Engineer: Our target is a DUF960 domain-containing protein from Streptococcus. The site spans several strands and adjoining loops.

Target sequence: MRELYSLEKKWIKLMLKADFKGKKIITEQLSNAYVVSEEIARGFASIKLGTFTRIRYPFPERVPITMLVYIDDFKGYRPIEFLLHVVDGYVDELEIFDAAGFDIEDYSSIPLDNIKYQT

Starting minibinder: NKKEELERLVAIAYKWFKNYVERELRQAARYGDGDSDDLDIDAILKKFLSRYSPEFQKAFLAYLAAQ

The predicted pose of the binder on its target:
């Protein structure tokens, strides 16, 4: 169990700029979030989350918000996806996925200046 | 040549689509009620393509039809 890193907080802050169903509840859960574990593999990272907040997210969406970060290689056709998973009403995972693949050292170098959202 | 570049990008994106399907299978196994036998490939394809322009989507679908 650890606190979120400043980079992880930055990603979450950017994701919360989107407008999506139940955003106020998700924001509250993330303001009291901690990291349970992490798993790193080729092309994805899984940051498992918990929260001290007891306000349940009441909607059925397992992934209420996805942030698409477009990398300038391949003429902007390569998005890295940041997905927030909600399980049983609570934030459960921040997933980072790149179908083209990358390793852990590329996470801090992901440029955050071309962002789109999917809800 | 913009047409040739688009065709090249589509061929690369096809490889990424395969990885995207593998991701959807992994997520179904992790968060689903069991096996991923009920995976809706058509919905996955639409979700994948929704990030691209209509011109790219048309080219990608033509590429798939030729495979």
């Amino acid at each position: 169990m650890r606190e979120l890193y400043s980079l992880e907080k930055k990603w979450i802050k950017l994701m919360l700029k989107a407008d999506f169903k139940g955003k106020k509840i998700i924001t509250e859960q993330l303001s009291n979030a901690y990291v349970v574990s992490e798993e790193i593999a080729r092309g994805f990272a899984s940051i498992k989350l918990g929260t001290f907040t007891r306000i349940r997210y009441p909607f059925p969406e397992r992934v209420p918000i996805t942030m698409l970060v477009y990398i300038d290689d391949f003429k902007g056709y390569r998005p890295i996806e940041f997905l927030l998973h909600v399980v049983d009403g609570y934030v459960d995972e921040l997933e980072i996925f790149d179908a083209a693949g990358f390793d852990i050292e590329d996470y801090s170098s992901i440029p955050l200046d071309n962002i789109k959202y999917q809800t | 040549n913009k047409k040739e570049e688009l065709e090249r990008l589509v061929a690369i994106a096809y490889k990424w689509f395969k990885n995207y399907v593998e991701r959807e299978l992994r997520q179904a196994a992790r968060y689903g009620d069991g096996d991923s036998d009920d995976l809706d490939i058509d919905a996955i394809l639409k979700k994948f393509l929704s990030r691209y322009s209509p011109e790219f989507q048309k080219a990608f679908l033509a590429y798939l039809a030729a495979q």

Analyst: Every structure and outcome here is a computed prediction, with nothing measured experimentally.

Engineer: What does S53P do? Binder Ser53, in the loop before helix 3, has no lasting target contact.

Analyst: It is predicted to boost binding, and is carried forward. Pro53 rests against target Tyr77, so its ring probably adds nonpolar contact and may also stiffen the loop.

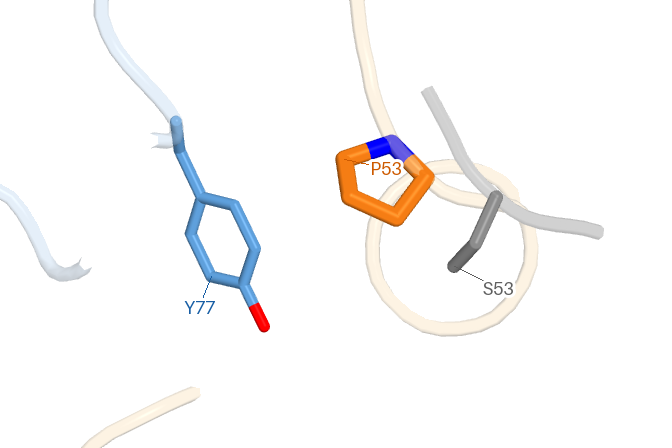
S53P beside target Tyr77, with the old side chain gray, the new one orange and the target blue. In every panel, a dashed line is a polar contact in that particular model; the text goes by what most predictions agree on, which may be fewer bonds.

Engineer: And Y52V? Binder Tyr52, in the same loop, lies against target Tyr77 and Pro79.

Analyst: Predicted binding is greatly reduced relative to the best design so far, so tyrosine stays. No reliable bound arrangement emerges. Short, branched valine probably cannot cover those target rings.

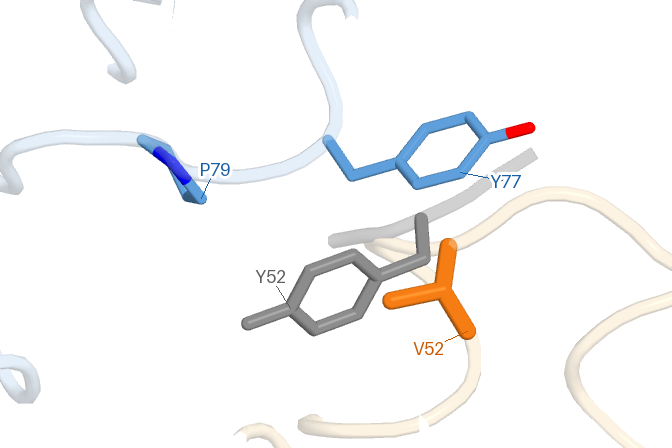
Y52V with target Tyr77 and Pro79.

Engineer: What about A13L, at a helix 1 alanine without consistent target contact?

Analyst: The modelled interface improves, and leucine is kept. Both Leu13 and binder Tyr52 now touch target Phe74. The longer side chain likely helps bury that aromatic ring.

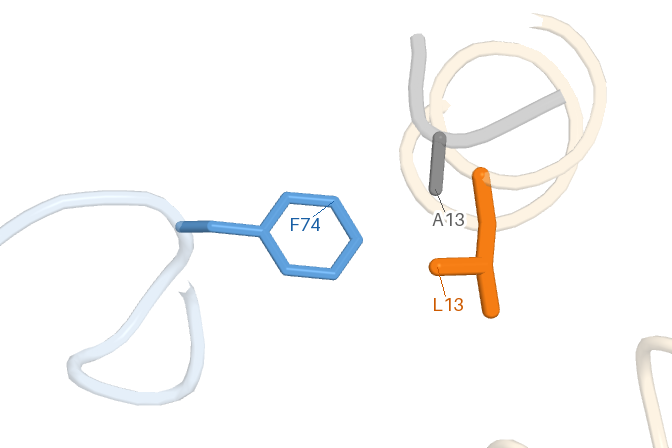
A13L with target Phe74.

Engineer: Binder Ser50, in helix 2, hydrogen-bonds to target Gln118. How does S50T fare?

Analyst: Predicted binding is essentially unchanged, so serine remains. Threonine makes the same bond, and its extra methyl apparently adds little.

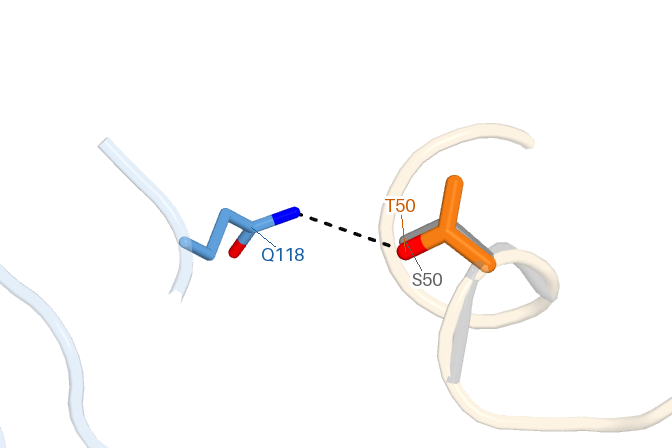
S50T with target Gln118.

Engineer: Take W16F, Y31E and R51H together. In helix 1, Trp16 touches target Phe74, Arg78, Ala99 and Ala100, while Tyr31 meets target Arg62, His85 and Val87 and hydrogen-bonds to Asp92 and Glu93. In helix 2, Arg51 lies along target Leu68, Pro79 and Glu81, forms a salt bridge with Glu81, and hydrogen-bonds to Gln118 and, through its own backbone, Tyr70.

Analyst: This variant is a far poorer predicted binder and is dropped. It cannot be placed with confidence. Smaller side chains may leave gaps, and target Asp92 and Glu93 may repel the new glutamate, but these effects cannot be separated.

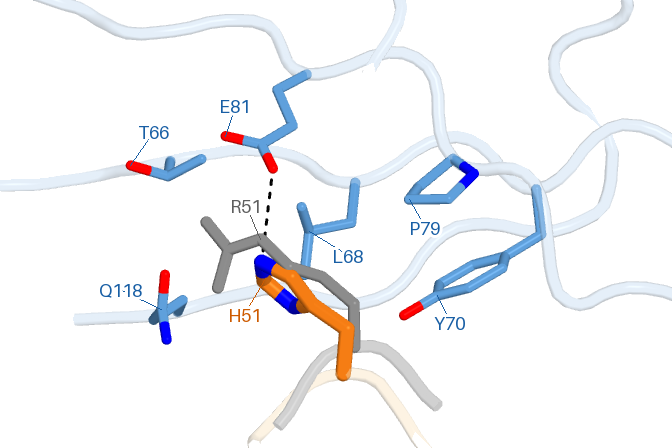
R51H with target Leu68, Tyr70, Pro79, Glu81 and Gln118.

Engineer: What happens with N19M? Asn19, in helix 1, touches target Ala99 and hydrogen-bonds to its backbone.

Analyst: It is predicted to diminish binding sharply, so asparagine stays. The binder's placement becomes uncertain, plausibly because methionine is longer and lacks the amide that makes that bond.

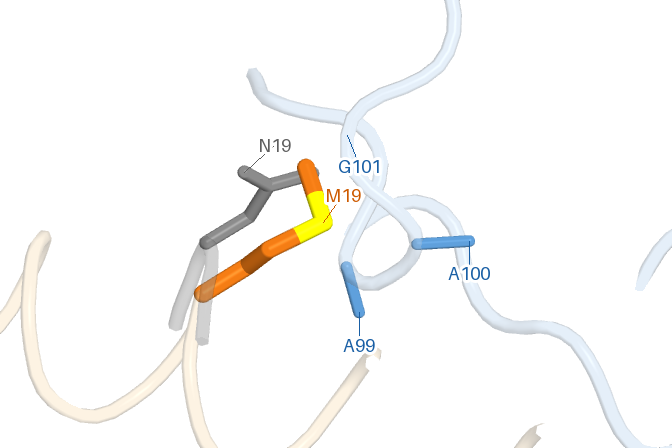
N19M with target Ala99, Ala100 and Gly101.

Engineer: And W16V alone, replacing the ring that spans target Phe74, Arg78, Ala99 and Ala100?

Analyst: The modelled interface deteriorates badly, and tryptophan is retained. Valine reaches only the alanines, and among other shifts, binder Leu13 loses target Phe74. Tryptophan's breadth seems necessary to bridge these target loops.

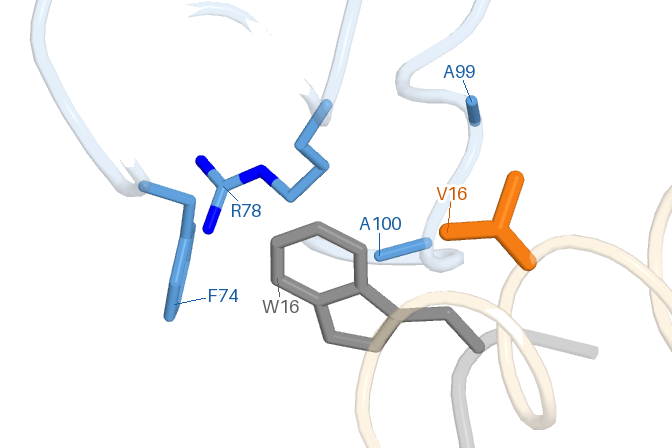
W16V with target Phe74, Arg78, Ala99 and Ala100.

Engineer: How about R23A, Y31F and F56I? Arg23, in helix 1, pairs with target Glu95 and leans on Phe97. Binder Tyr31 bonds to target Asp92 and Glu93, and Phe56, in helix 3, touches target Phe74 and Tyr77.

Analyst: The combination underperforms heavily in silico and is set aside. There is no dependable complex to inspect. Losing the charge, the hydroxyl or the aromatic ring could each contribute.

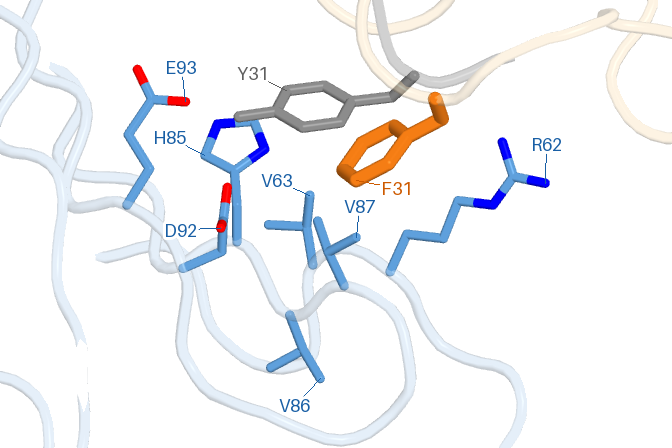
Y31F with target Arg62, His85, Val87, Asp92 and Glu93.

Engineer: What of Y31W by itself? That tyrosine sits against target Arg62, His85 and Val87 while bonding to Asp92 and Glu93.

Analyst: Predicted binding is much reduced, so tyrosine remains. Tryptophan still touches Arg62 and Val87 but loses His85 and the hydrogen bonds. This spot appears to need both tyrosine's shape and its hydroxyl.

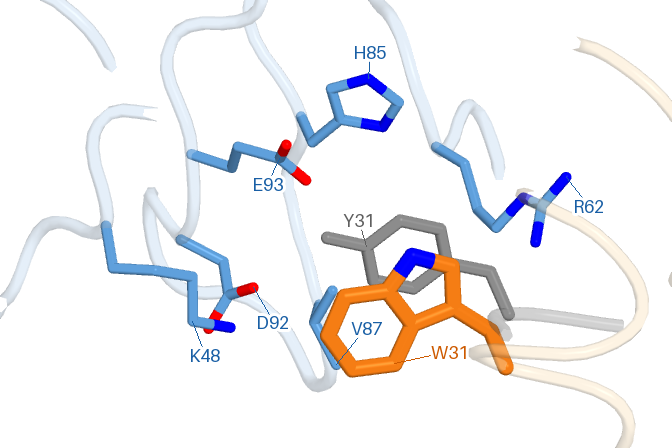
Y31W with target Lys48, Arg62, His85, Val87, Asp92 and Glu93.

Engineer: Consider Y20F, L39G and R51M. Tyr20, in helix 1, touches target Phe97, and Leu39, in a binder loop, has no regular target partner. Binder Arg51 lies across target Leu68 and Pro79 and pairs with Glu81.

Analyst: That is a much poorer predicted binder, and it is discarded. No convincing placement emerges, so contacts cannot identify the cause. Glycine might loosen the binder's loop, but that is conjecture.

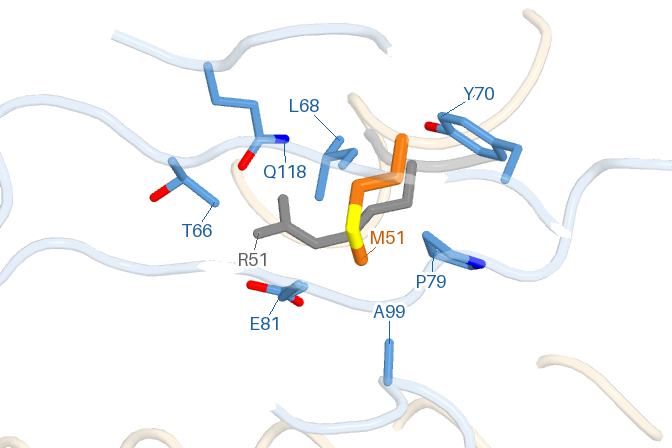
R51M with target Leu68, Tyr70, Pro79, Glu81, Ala99 and Gln118.

Engineer: Suppose R51M comes with L9M and Q27N, both in helix 1. Leu9 touches target Phe74 and Lys75, while binder Gln27 only grazes target Arg62, His85 and Glu95.

Analyst: This variant outperforms the best design so far in silico, and all three substitutions are kept. Met9 retains leucine's partners, and Asn27 hydrogen-bonds to target Glu95. Met51 preserves the packing and the backbone bond to target Tyr70, but gives up the Gln118 bond and the salt bridge. Target Glu81 pairs with binder Arg23 instead. Position 51 apparently can do without a positive charge, though no single substitution can be credited.

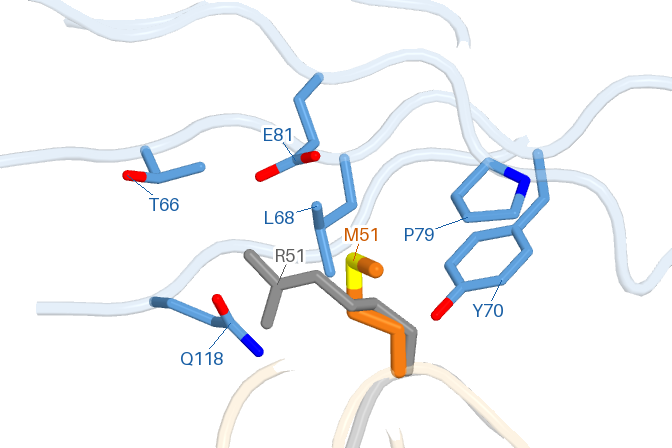
R51M with target Leu68, Tyr70, Pro79, Glu81 and Gln118.

Engineer: Arg30, in helix 1, forms salt bridges with target Glu39 and Glu93 and hydrogen-bonds to Ser46. What does R30K do?

Analyst: It performs about equally in silico, so arginine stays. Lysine keeps just the Glu93 bridge, suggesting that a positive charge there suffices.

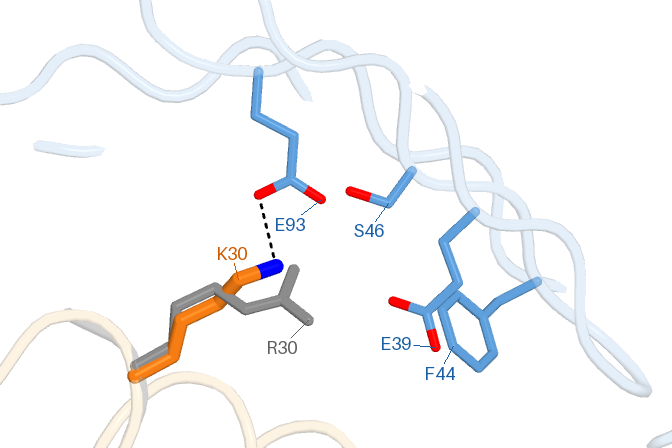
R30K with target Glu39, Phe44, Ser46 and Glu93.

Engineer: And F56L, where the helix 3 ring meets target Phe74 and Tyr77?

Analyst: Predicted binding holds roughly steady, and phenylalanine remains. Leucine loses Tyr77 but keeps Phe74, which may be enough nonpolar contact here.

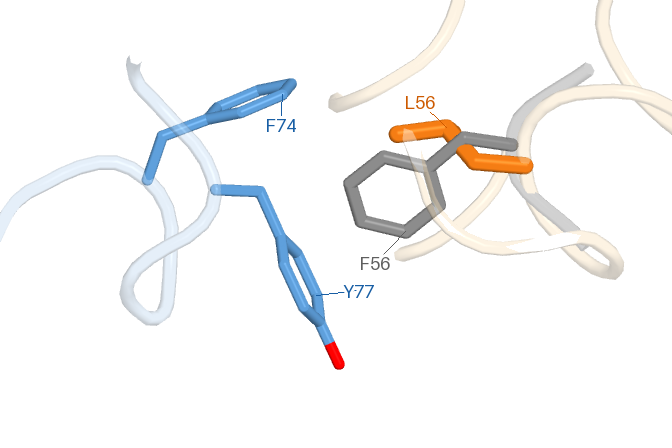
F56L with target Phe74 and Tyr77.

Engineer: How does K15P fare? Lys15, in helix 1, makes no persistent target contact.

Analyst: It is a comparable predicted binder, and lysine is retained. Proline gains no contact either. It usually disrupts helices, and the contacts do not explain why it is tolerated.

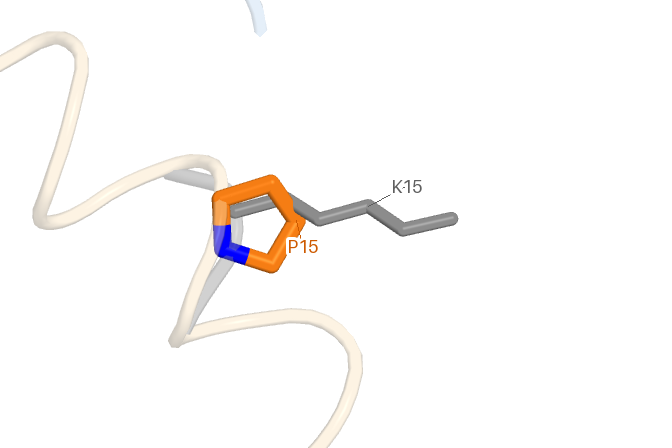
K15P, with no target residue near enough to draw.

Engineer: What about N19M, Y31H and Y52I? Binder Asn19 bonds to target Ala99, binder Tyr31 now bonds to target Lys48, Arg62, Asp92 and Glu93, and binder Tyr52 covers target Tyr77 and Pro79.

Analyst: Together they are predicted to diminish binding severely, and none is kept. The bound arrangement is unreliable. N19M was already damaging alone, and replacing either tyrosine may compound that.

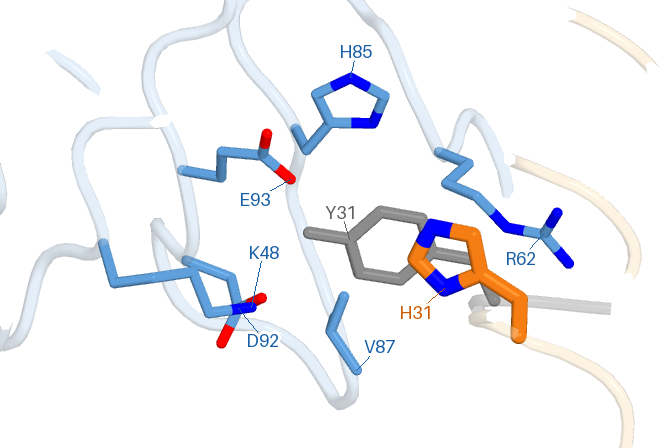
Y31H laid onto the earlier design's pose, with target Lys48, Arg62, His85, Val87, Asp92 and Glu93.

Engineer: And Y20F, M51E and Y52Q? Binder Tyr20 now only brushes target Glu81 and Phe97. Binder Met51 rests on target Leu68, Pro79 and Glu81, and binder Tyr52 on target Tyr77 and Pro79.

Analyst: This variant underperforms by a wide margin in silico and is dropped. Its position on the target is uncertain. Glutamate may repel target Glu81, and glutamine lacks tyrosine's ring, but neither effect is isolated.

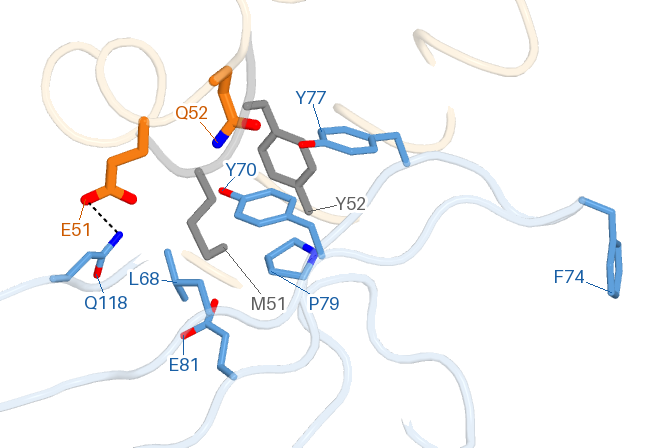
M51E and Y52Q with target Leu68, Tyr70, Tyr77, Pro79 and Glu81.

Engineer: Which design is best overall?

Analyst: The one carrying L9M, A13L, Q27N, R51M and S53P. It is a far better predicted binder than the start, with a confidently modelled interface.

Its sequence: NKKEELERMVAILYKWFKNYVERELRNAARYGDGDSDDLDIDAILKKFLSMYPPEFQKAFLAYLAAQ

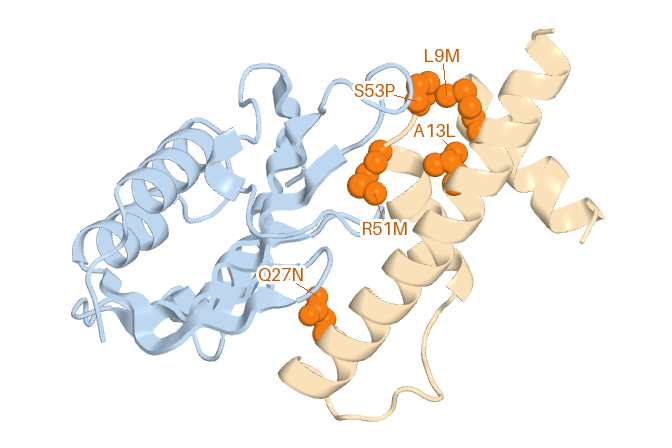
The final complex, with the target pale blue, the binder pale orange and the substituted side chains as orange spheres.

Engineer: So what does this target want from a binder?

Analyst: The predictions favor four anchors: broad Trp16 between the target loops, Asn19's amide at the backbone of target Ala99, Tyr31's ring and hydroxyl by target Asp92 and Glu93, and aromatic Tyr52 over target Tyr77 and Pro79. They also favor nonpolar cover for target Phe74 and Tyr77, supplied by binder Leu13 and Pro53.

In the best model, binder Arg23, Asn27 and Arg30 offer positive charges or hydrogen bonds to the target's glutamates, while Met51 provides packing. Conservative substitutions at binder positions 30, 50 and 56 make little predicted difference. The predictions argue against valine at 16 or 52, methionine at 19 and tryptophan at 31, and, more tentatively, against acidic side chains at 31 or 51, which face the target's own acids.